Side-Chain Choices in a Minibinder for UPF0102 Protein ISS27_00115

The target, the bacterial UPF0102 protein ISS27_00115, has this sequence: MVVVFCTGRVSPVSKERLRLATCTESMAAEFLQKNGYRIIARNYRCGFGEIDIIASERRTICFVEVKARRSARFGLPEEAITDLKKRHITKTALAYLKDKKLNSQKLRFDVLSITYLDQRPQIRLIRDAFSLGGHYSY

The starting binder has 91 residues: MLSFHEVFILIIKELLKQFRKAKRKFKKNPKYRYKLRKLEKYYKKFEDYLKKNPNGTYPSDDLIELFFDFLDYYDYFYDYFEDTFDDFFHE

Predicted starting complex, target first:
């Protein structure tokens, strides 16, 4: 049996940046709940990485990446999740399923994009955002 | 929507791809030959699995345990080796 250690690093960010990230993730969780998700865990960490939100929709375990953009970054292309990030998220998800003995469940990777335009956030939920066959090696 | 073993197979295929690339690029460098040999025993078991199970049968508990043991080892060194590989190729 392999014991997976969570080795997430806390970067030295400003308290304002930390508060914004916390608010964004709470907003994401509330949005997901209103859209039929049941939140199972937030900020799950292990030695392979971190998953922002773990939730269920029907009988599928959904691993949700929360991305936030500010309007001041308009004009920069919304970057796809990098191959390295996809690998870390995927490995972390498999570790979670094994640790919780949920490895018989179907899994899905979702993205929740929050764009702060003016004073109102615009939230976009992208179900099944990872194409592991074509984009996992990308 | 994916099952556990479908994701397992995709990750193994990607890891084998990366190993073959590293082996081809560093096979004549004594500095890396030891490290590649250390990794090769894991990759041989994964290759055997894929050859014997082309339809993606559910892996044995022993193979899953080996997979997570390997992931802990490989990911810990992957970022370190990636920087070293870039330096090596740009000399």
């Amino acid at each position: 049996m392999v014991v997976v250690f969570c080795t997430g690093r806390v970067s030295p960010v400003s308290k304002e940046r930390l508060r914004l990230a916390t608010c964004t993730e709470s907003m994401a969780a509330e949005f997901l709940q209103k859209n039929g998700y049941r939140i199972i865990a937030r900020n799950y960490r292990c030695g392979f990485g971190e998953i922002d939100i773990i939730a269920s929709e029907r009988r599928t375990i959904c691993f949700v990446e929360v991305k936030a953009r500010r309007s001041a970054r308009f004009g920069l292309p919304e970057e796809a999740i990098t191959d390295l990030k996809k690998r870390h998220i995927t490995k972390t998800a498999l570790a979670y399923l094994k640790d919780k003995k949920l490895n018989s469940q179907k899994l899905r990777f979702d993205v929740l994009s929050i764009t702060y335009l003016d004073q109102r956030p615009q939230i976009r939920l992208i179900r099944d955002a990872f194409s592991l066959g074509g984009h996992y090696s990308y | 929507m994916l099952s556990f073993h479908e994701v397992f197979i995709l990750i193994i295929k990607e890891l084998l791809k990366q190993f073959r690339k590293a082996k081809r690029k560093f096979k004549k460098n004594p500095k890396y030959r030891y490290k590649l040999r250390k990794l090769e025993k894991y990759y041989k078991k994964f290759e055997d699995y894929l050859k014997k199970n082309p339809n993606g049968t559910y892996p044995s508990d022993d193979l899953i345990e080996l997979f997570f043991d390997f992931l802990d080892y490989y990911d810990y060194f992957y970022d370190y080796f990636e920087d070293t590989f870039d330096d090596f190729f740009h000399e």

The site centers on a helical stretch of the target, where nonpolar Leu94, Ala95 and Leu97 lie among basic Arg87, Lys91 and Lys98. Beside it are a loop bearing Gly47 and Phe48 and a strand containing Leu107. The binder meets this surface mainly through its N-terminal loop and helices 1 and 3. All structures and binding outcomes below are computed, and none has been measured.

1. The first step makes Lys17Glu and Lys21Ile in helix 1, where neither lysine steadily touches the target. According to the prediction, the variant binds better than the starting design. The new side chains make no steady contact either, but binder Glu14 gains a salt bridge to target Arg87, while binder Leu10 leaves target Leu132. Lowering the binder's positive charge may suit this basic site. Both mutations are carried forward.

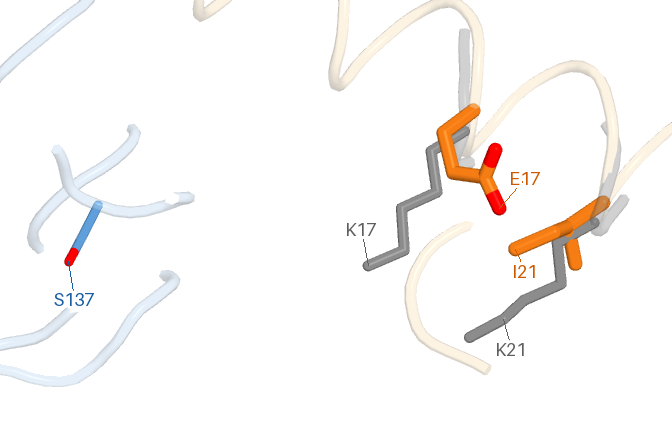
Lys17Glu and Lys21Ile are shown with target Ser137, with old side chains in gray, new ones in orange and target residues in blue. In every panel, a dashed line is a polar contact in that particular model; only those that persist from model to model count as bonds in the text.

2. Phe8Trp enlarges a ring that grazes target Leu94, and Asp75Tyr replaces a salt-bridge partner of target Lys91. Introducing the pair greatly decreases predicted affinity relative to the best design so far. The variant cannot be placed reliably on the target, so its contacts are unknown. Added bulk at either position could be responsible.

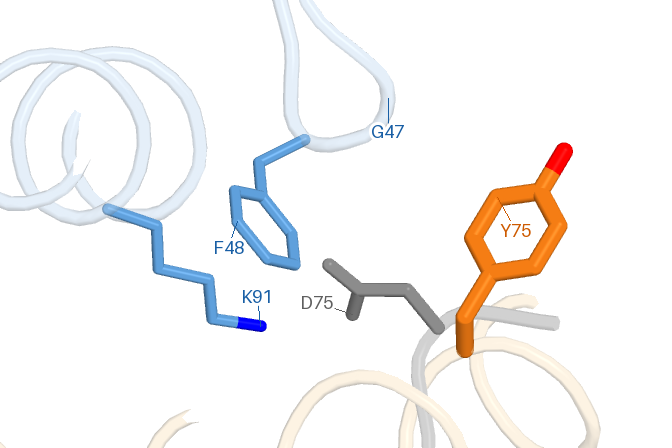
Asp75Tyr, laid onto the earlier design's pose, is shown with target Gly47, Phe48 and Lys91.

3. Ile64Glu, Phe68Tyr and Tyr78Phe alter helix 3. Ile64 rests against target Lys98, Phe68 against target Phe48, Leu94, Ala95 and Lys98, and Tyr78 against target Leu84. This binder is expected to bind much less avidly than the best design so far. No dependable binding mode emerges. Placing a carboxylate and a hydroxyl in nonpolar packing may cost more in lost hydration than it returns.

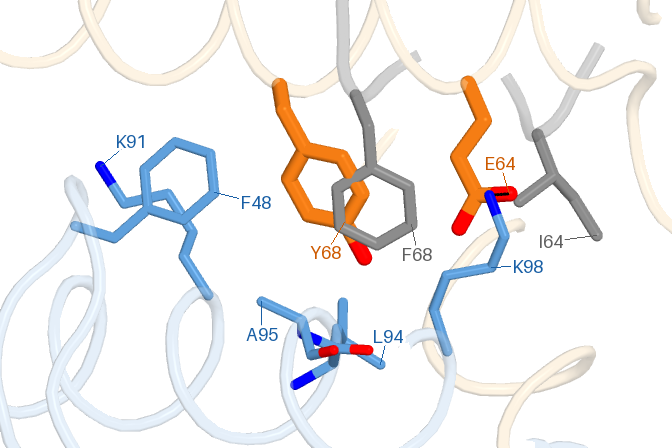
Phe68Tyr and Ile64Glu are shown with target Phe48, Lys91, Leu94, Ala95 and Lys98.

4. Val7Tyr, Glu14Val and Phe68Gln come next. Val7 contacts target Leu94 and Leu107, Glu14 pairs with target Arg87 and touches target Tyr136, and Phe68 covers the patch around target Ala95. For this combination, computed binding is greatly weakened. The complex is too uncertain to interpret, but crowding at position 7, the missing charge at 14 and polarity at 68 are all plausible causes.

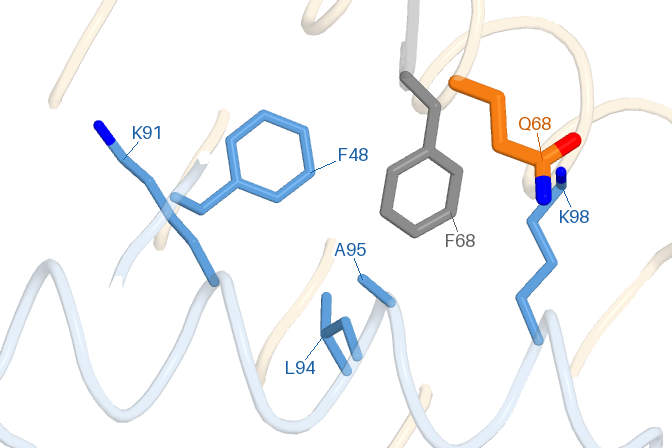
Phe68Gln, laid onto the earlier design's pose, is shown with target Phe48, Lys91, Leu94, Ala95 and Lys98.

5. Phe8Trp, at the edge of target Leu94, is now paired with Ile11Val, which shortens a side chain lying on target Thr90 and Leu94. The prediction has this variant binding worse than the best design so far, with no well-defined position on the target. Tryptophan is shared with step 2 and may fit poorly, although neither step tests it alone.

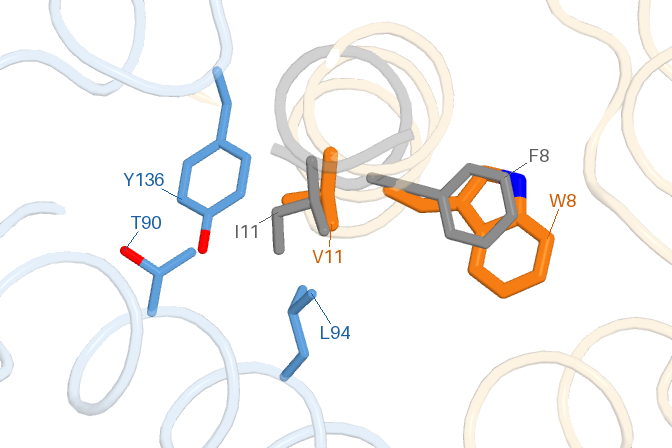
Ile11Val and Phe8Trp are shown with target Thr90, Leu94 and Tyr136.

6. Phe4Leu replaces a ring that sits against target Leu94, Leu97 and Asn103, and Glu14Met replaces the partner of target Arg87. Together they sharply lower predicted affinity, and the docking becomes uncertain. Leucine may cover less of the patch than phenylalanine, and methionine cannot form a salt bridge.

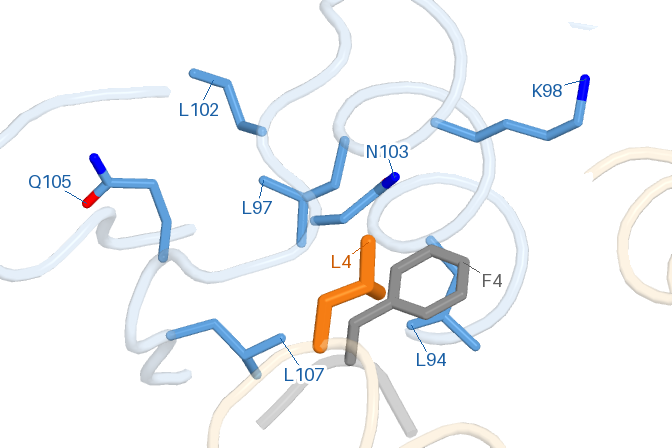
Phe4Leu is shown with target residues including Leu94, Leu97, Asn103 and Leu107.

7. Phe68Ile and Leu71Ile change neighbors that both touch target Phe48, with Leu71 also contacting target Lys91. The binder should, by calculation, bind far less avidly than the best design so far. No trustworthy complex is obtained. Isoleucine is nonpolar, but it branches close to the backbone, so shape probably matters here as well as hydrophobicity.

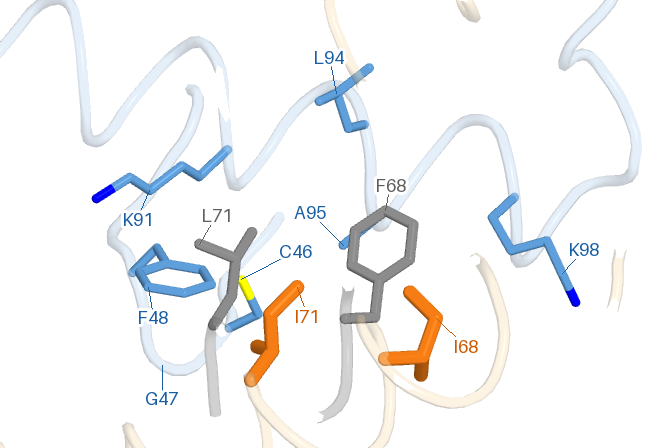
Phe68Ile and Leu71Ile are shown with target residues including Phe48, Lys91, Leu94 and Ala95.

8. Phe4Ile and Leu71Val shrink side chains that lie against target Leu94, Leu97 and Asn103, and against target Phe48 and Lys91, respectively. Modelled binding is much weakened, and the binder's placement is unresolved. The shorter, beta-branched residues may leave gaps in both patches.

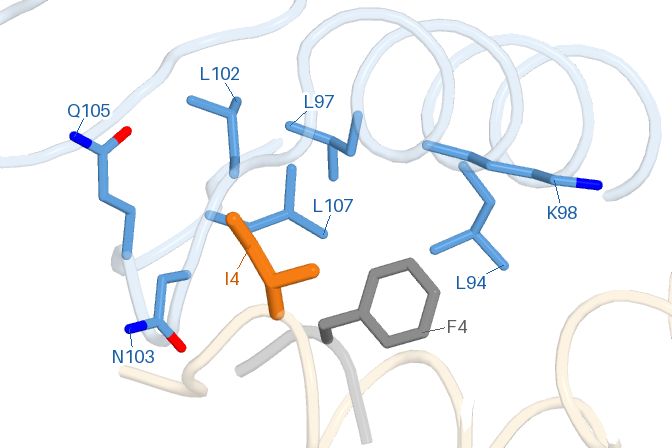
Phe4Ile is shown with target residues including Leu94, Leu97, Asn103 and Leu107.

9. Met1Tyr changes a residue that touches target Thr60 and Lys106 and makes a backbone hydrogen bond to target Asp128. Gln18Glu changes one that only brushes target Arg87. According to the prediction, the variant binds worse than the best design so far. With no reliable structure, the cause is unclear, though a rigid ring may fit less readily than flexible methionine.

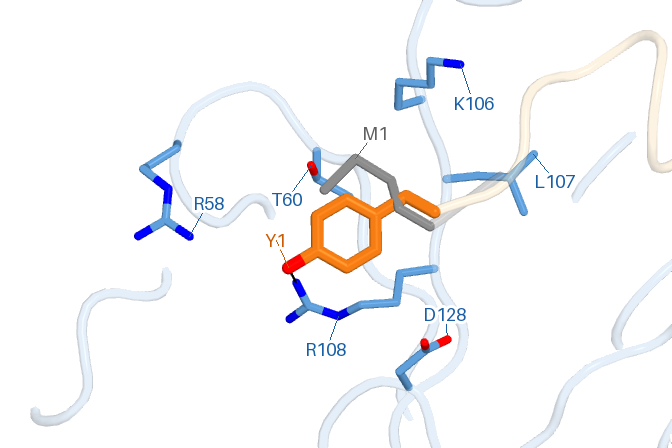
Met1Tyr is shown with target residues including Thr60, Lys106, Arg108 and Asp128.

10. Phe68Met and Leu71Glu revisit the pair that covers target Phe48 and the helix from Lys91 to Lys98. Introducing them greatly decreases predicted affinity and leaves the binding mode undefined. Glutamate might seem a natural partner for target Lys91, but nonpolar packing at position 71 may matter more, and the loss of the ring at 68 could also account for the result.

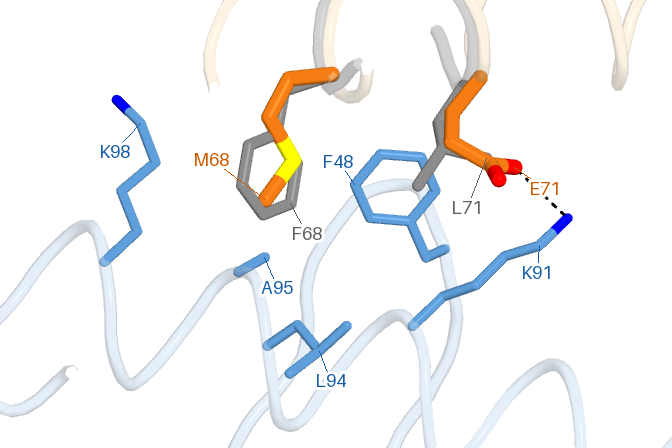
Phe68Met and Leu71Glu are shown with target Phe48, Lys91, Leu94, Ala95 and Lys98.

11. This step combines Leu2Val, Glu14Gln and Phe46Leu. Leu2 packs against target Leu107 and shares a backbone hydrogen bond with it, Glu14 pairs with target Arg87, and Phe46, in helix 2, has no steady target contact. The binder is expected to bind less avidly than the best design so far, and its orientation is uncertain. Valine may be too short, or neutral glutamine may be a poor substitute for the charge.

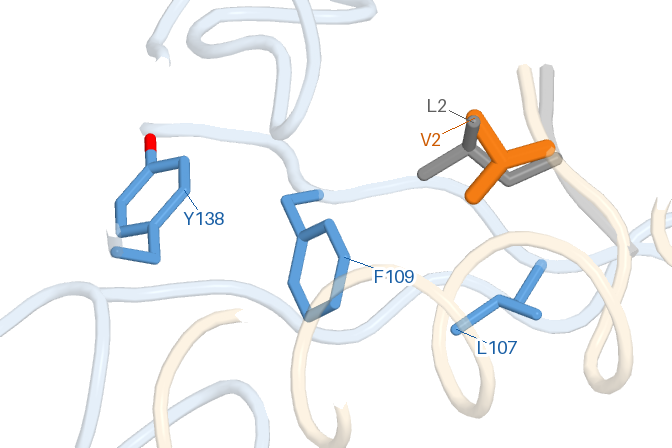
Leu2Val is shown with target Leu107, Phe109 and Tyr138.

12. Leu2Ile again changes the residue paired with target Leu107, and Asp72Met replaces an acid lying against target Phe48. Computed binding is improved over the best design so far. Ile2 keeps the backbone bond and packing, and also reaches target Leu132, as does binder Leu10 once more. Met72 touches target Phe48, and binder Met1 shifts from target Thr60 to Arg108. Isoleucine suits an extended backbone and methionine suits an aromatic neighbor, so either may help. Both are carried forward.

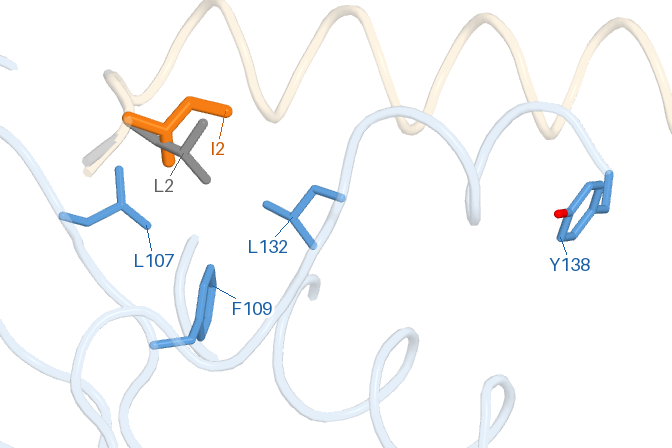
Leu2Ile is shown with target Leu107, Phe109, Leu132 and Tyr138.

13. Gln18His and Asp61Glu alter residues without steady target contacts, while Asp75Gln replaces the salt-bridge partner of target Lys91. The variant is predicted to bind far better than the best design so far. His18 makes no steady contact, but Glu61 forms a salt bridge with target Lys98. Gln75 hydrogen-bonds to target Lys91 and the backbone of target Gly47, and packs against target Phe48. Binder Tyr78 and Asp79 gain packing on the target helix, while binder Ile2 leaves target Leu132 and binder Met72 leaves target Phe48. Longer reach at 61 and 75, with an amide able both to donate and to accept hydrogen bonds, probably contributes. All three mutations are carried forward.

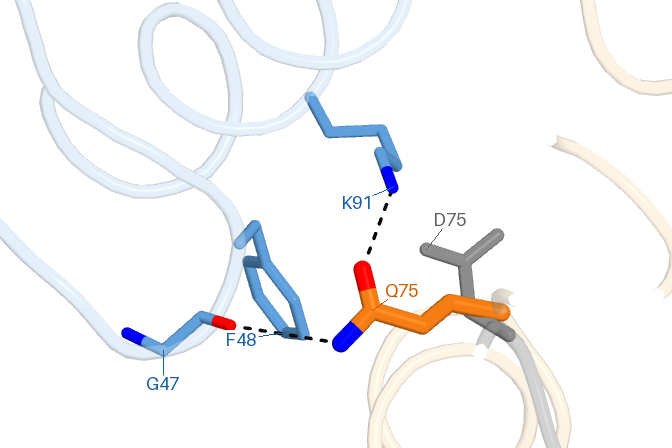
Asp75Gln is shown with target Gly47, Phe48 and Lys91.

14. Ser3Thr changes a residue that skims target Lys106 and Leu107, and Phe19Tyr one with no steady target contact. Introducing them sharply decreases predicted affinity. Thr3 still only skims the target, and Tyr19 stays clear of it. Binder Gln75 loses target Gly47 and Phe48, and binder Tyr78 loses target Arg87, but the local contacts do not explain these distant changes.

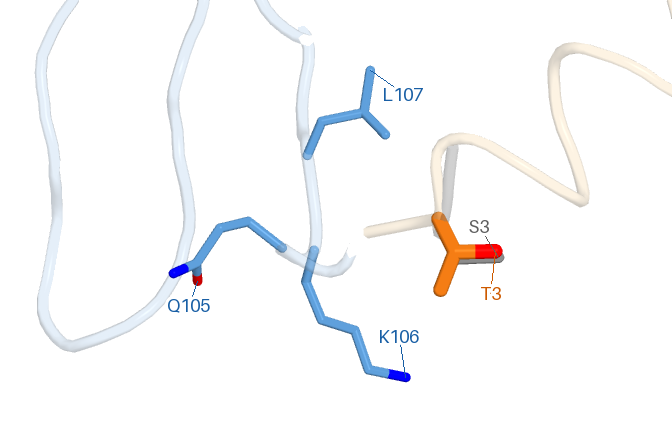
Ser3Thr is shown with target Gln105, Lys106 and Leu107.

15. Val7Leu, Ile11Leu and Asp62Ser follow. Val7 touches target Leu94 and Leu107, Ile11 touches target Thr90, and Asp62 has no steady partner. This binder is expected to bind much less avidly than the best design so far. Leu7 additionally reaches target Thr90 and Phe109, and Leu11 reaches target Lys91 and Leu94, yet binder Gln75 again loses target Gly47 and Phe48. Extra packing under helix 1 may disturb the seating of helix 3.

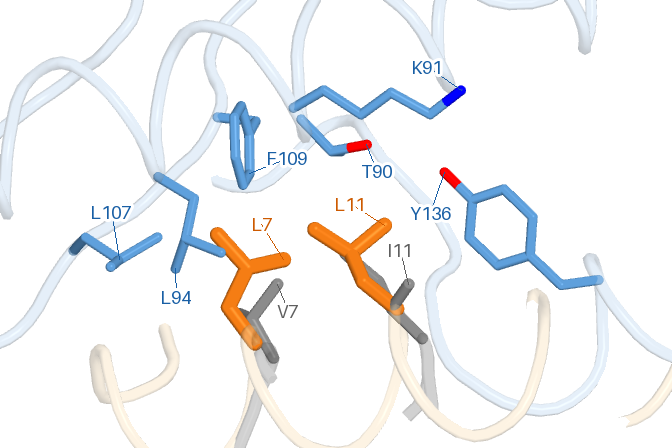
Val7Leu and Ile11Leu are shown with target residues including Thr90, Leu94, Leu107 and Phe109.

16. Glu6Tyr and Phe81Trp, at positions without steady target contacts, accompany Phe68Met in the central patch. Modelled binding is greatly weakened. The new aromatics find no steady partners, and Met68 keeps target Phe48, Ala95 and Lys98 but misses Leu94. Binder Glu14 loses its salt bridge, and binder Gln75 its hold on the target loop. Methionine may lack the breadth to span the patch.

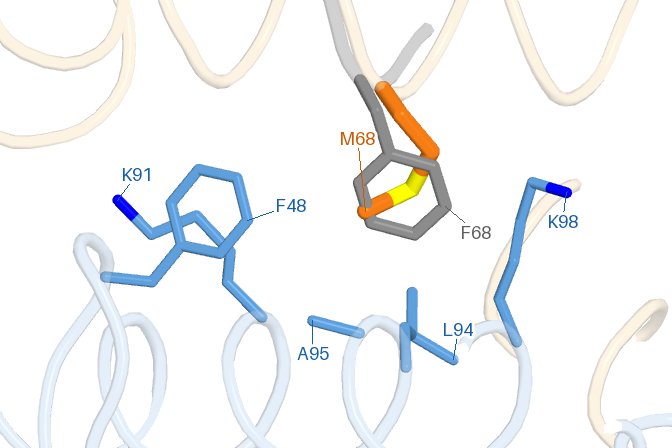
Phe68Met is shown with target Phe48, Lys91, Leu94, Ala95 and Lys98.

17. Val7Leu, facing target Leu94 and Leu107, is paired with Glu65Gln, at a position with no steady contact. According to the prediction, the variant binds far worse than the best design so far. Leu7 again extends to target Thr90 and Phe109, while Gln65 just grazes target Lys98. Binder Leu10 loses target Tyr136, and binder Gln75 loses target Gly47. The resemblance to step 15 suggests that leucine is too large, although the lost negative charge could contribute in both.

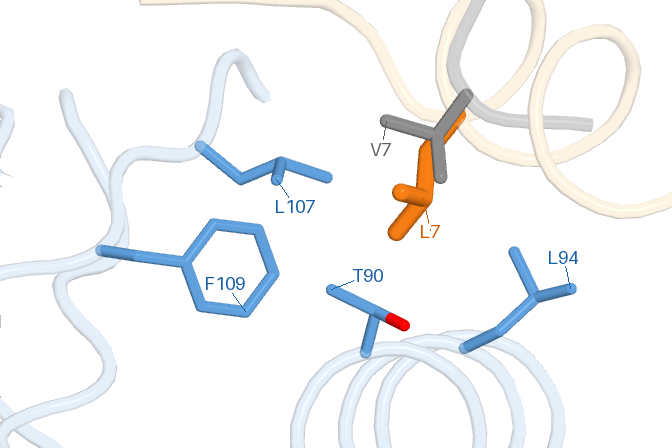
Val7Leu is shown with target Thr90, Leu94, Leu107 and Phe109.

18. Val7Leu, Phe68Leu and Leu71Met reshape the nonpolar contacts with target Leu107, Leu94 and Phe48. Introducing them greatly lowers predicted affinity. Leu7 spreads as before and Met71 retains target Phe48 and Lys91, but Leu68 misses target Leu94. Binder Gln75 loses its packing on target Phe48 and its bond to target Lys91. Excess bulk at 7 and too little at 68 would both fit the earlier steps.

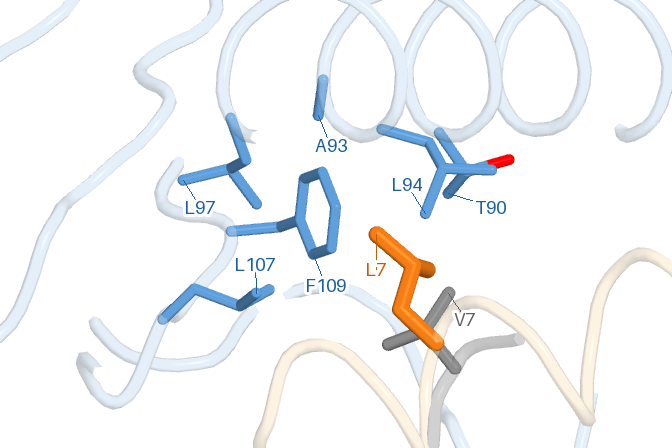
Val7Leu is shown with target residues including Thr90, Leu94, Leu107 and Phe109.

The best design overall is that of step 13, which is predicted to bind far better than the start, through a confidently modelled interface. It carries Leu2Ile, Lys17Glu, Gln18His, Lys21Ile, Asp61Glu, Asp72Met and Asp75Gln: MISFHEVFILIIKELLEHFRIAKRKFKKNPKYRYKLRKLEKYYKKFEDYLKKNPNGTYPSEDLIELFFDFLMYYQYFYDYFEDTFDDFFHE

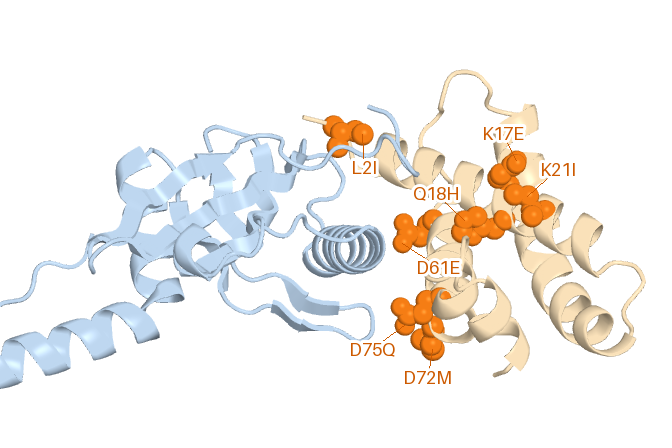
The whole final complex is shown with the target in pale blue, the binder in pale orange and side chains that differ from the start as orange spheres.

Because mutations always come in groups, the preferences at single positions are inferences. The predictions favor a closely fitted nonpolar center around target Leu94 and Phe48, with phenylalanine at binder positions 4 and 68, a small valine at 7 and leucine at 71. At the N-terminus, they favor isoleucine at binder position 2, with its backbone bonded to target Leu107.

Around that center, the predictions favor polar side chains long enough to reach their partners: binder Glu14 for target Arg87, binder Glu61 for target Lys98, and binder Gln75 linking target Lys91 to the Gly47 loop. They disfavor replacing the rings at 4 and 68, enlarging positions 7 and 8, making 71 beta-branched or charged, and neutralizing 14. On this target, extra packing in one place appears to be a poor trade when it costs the hydrogen bonds at the rim.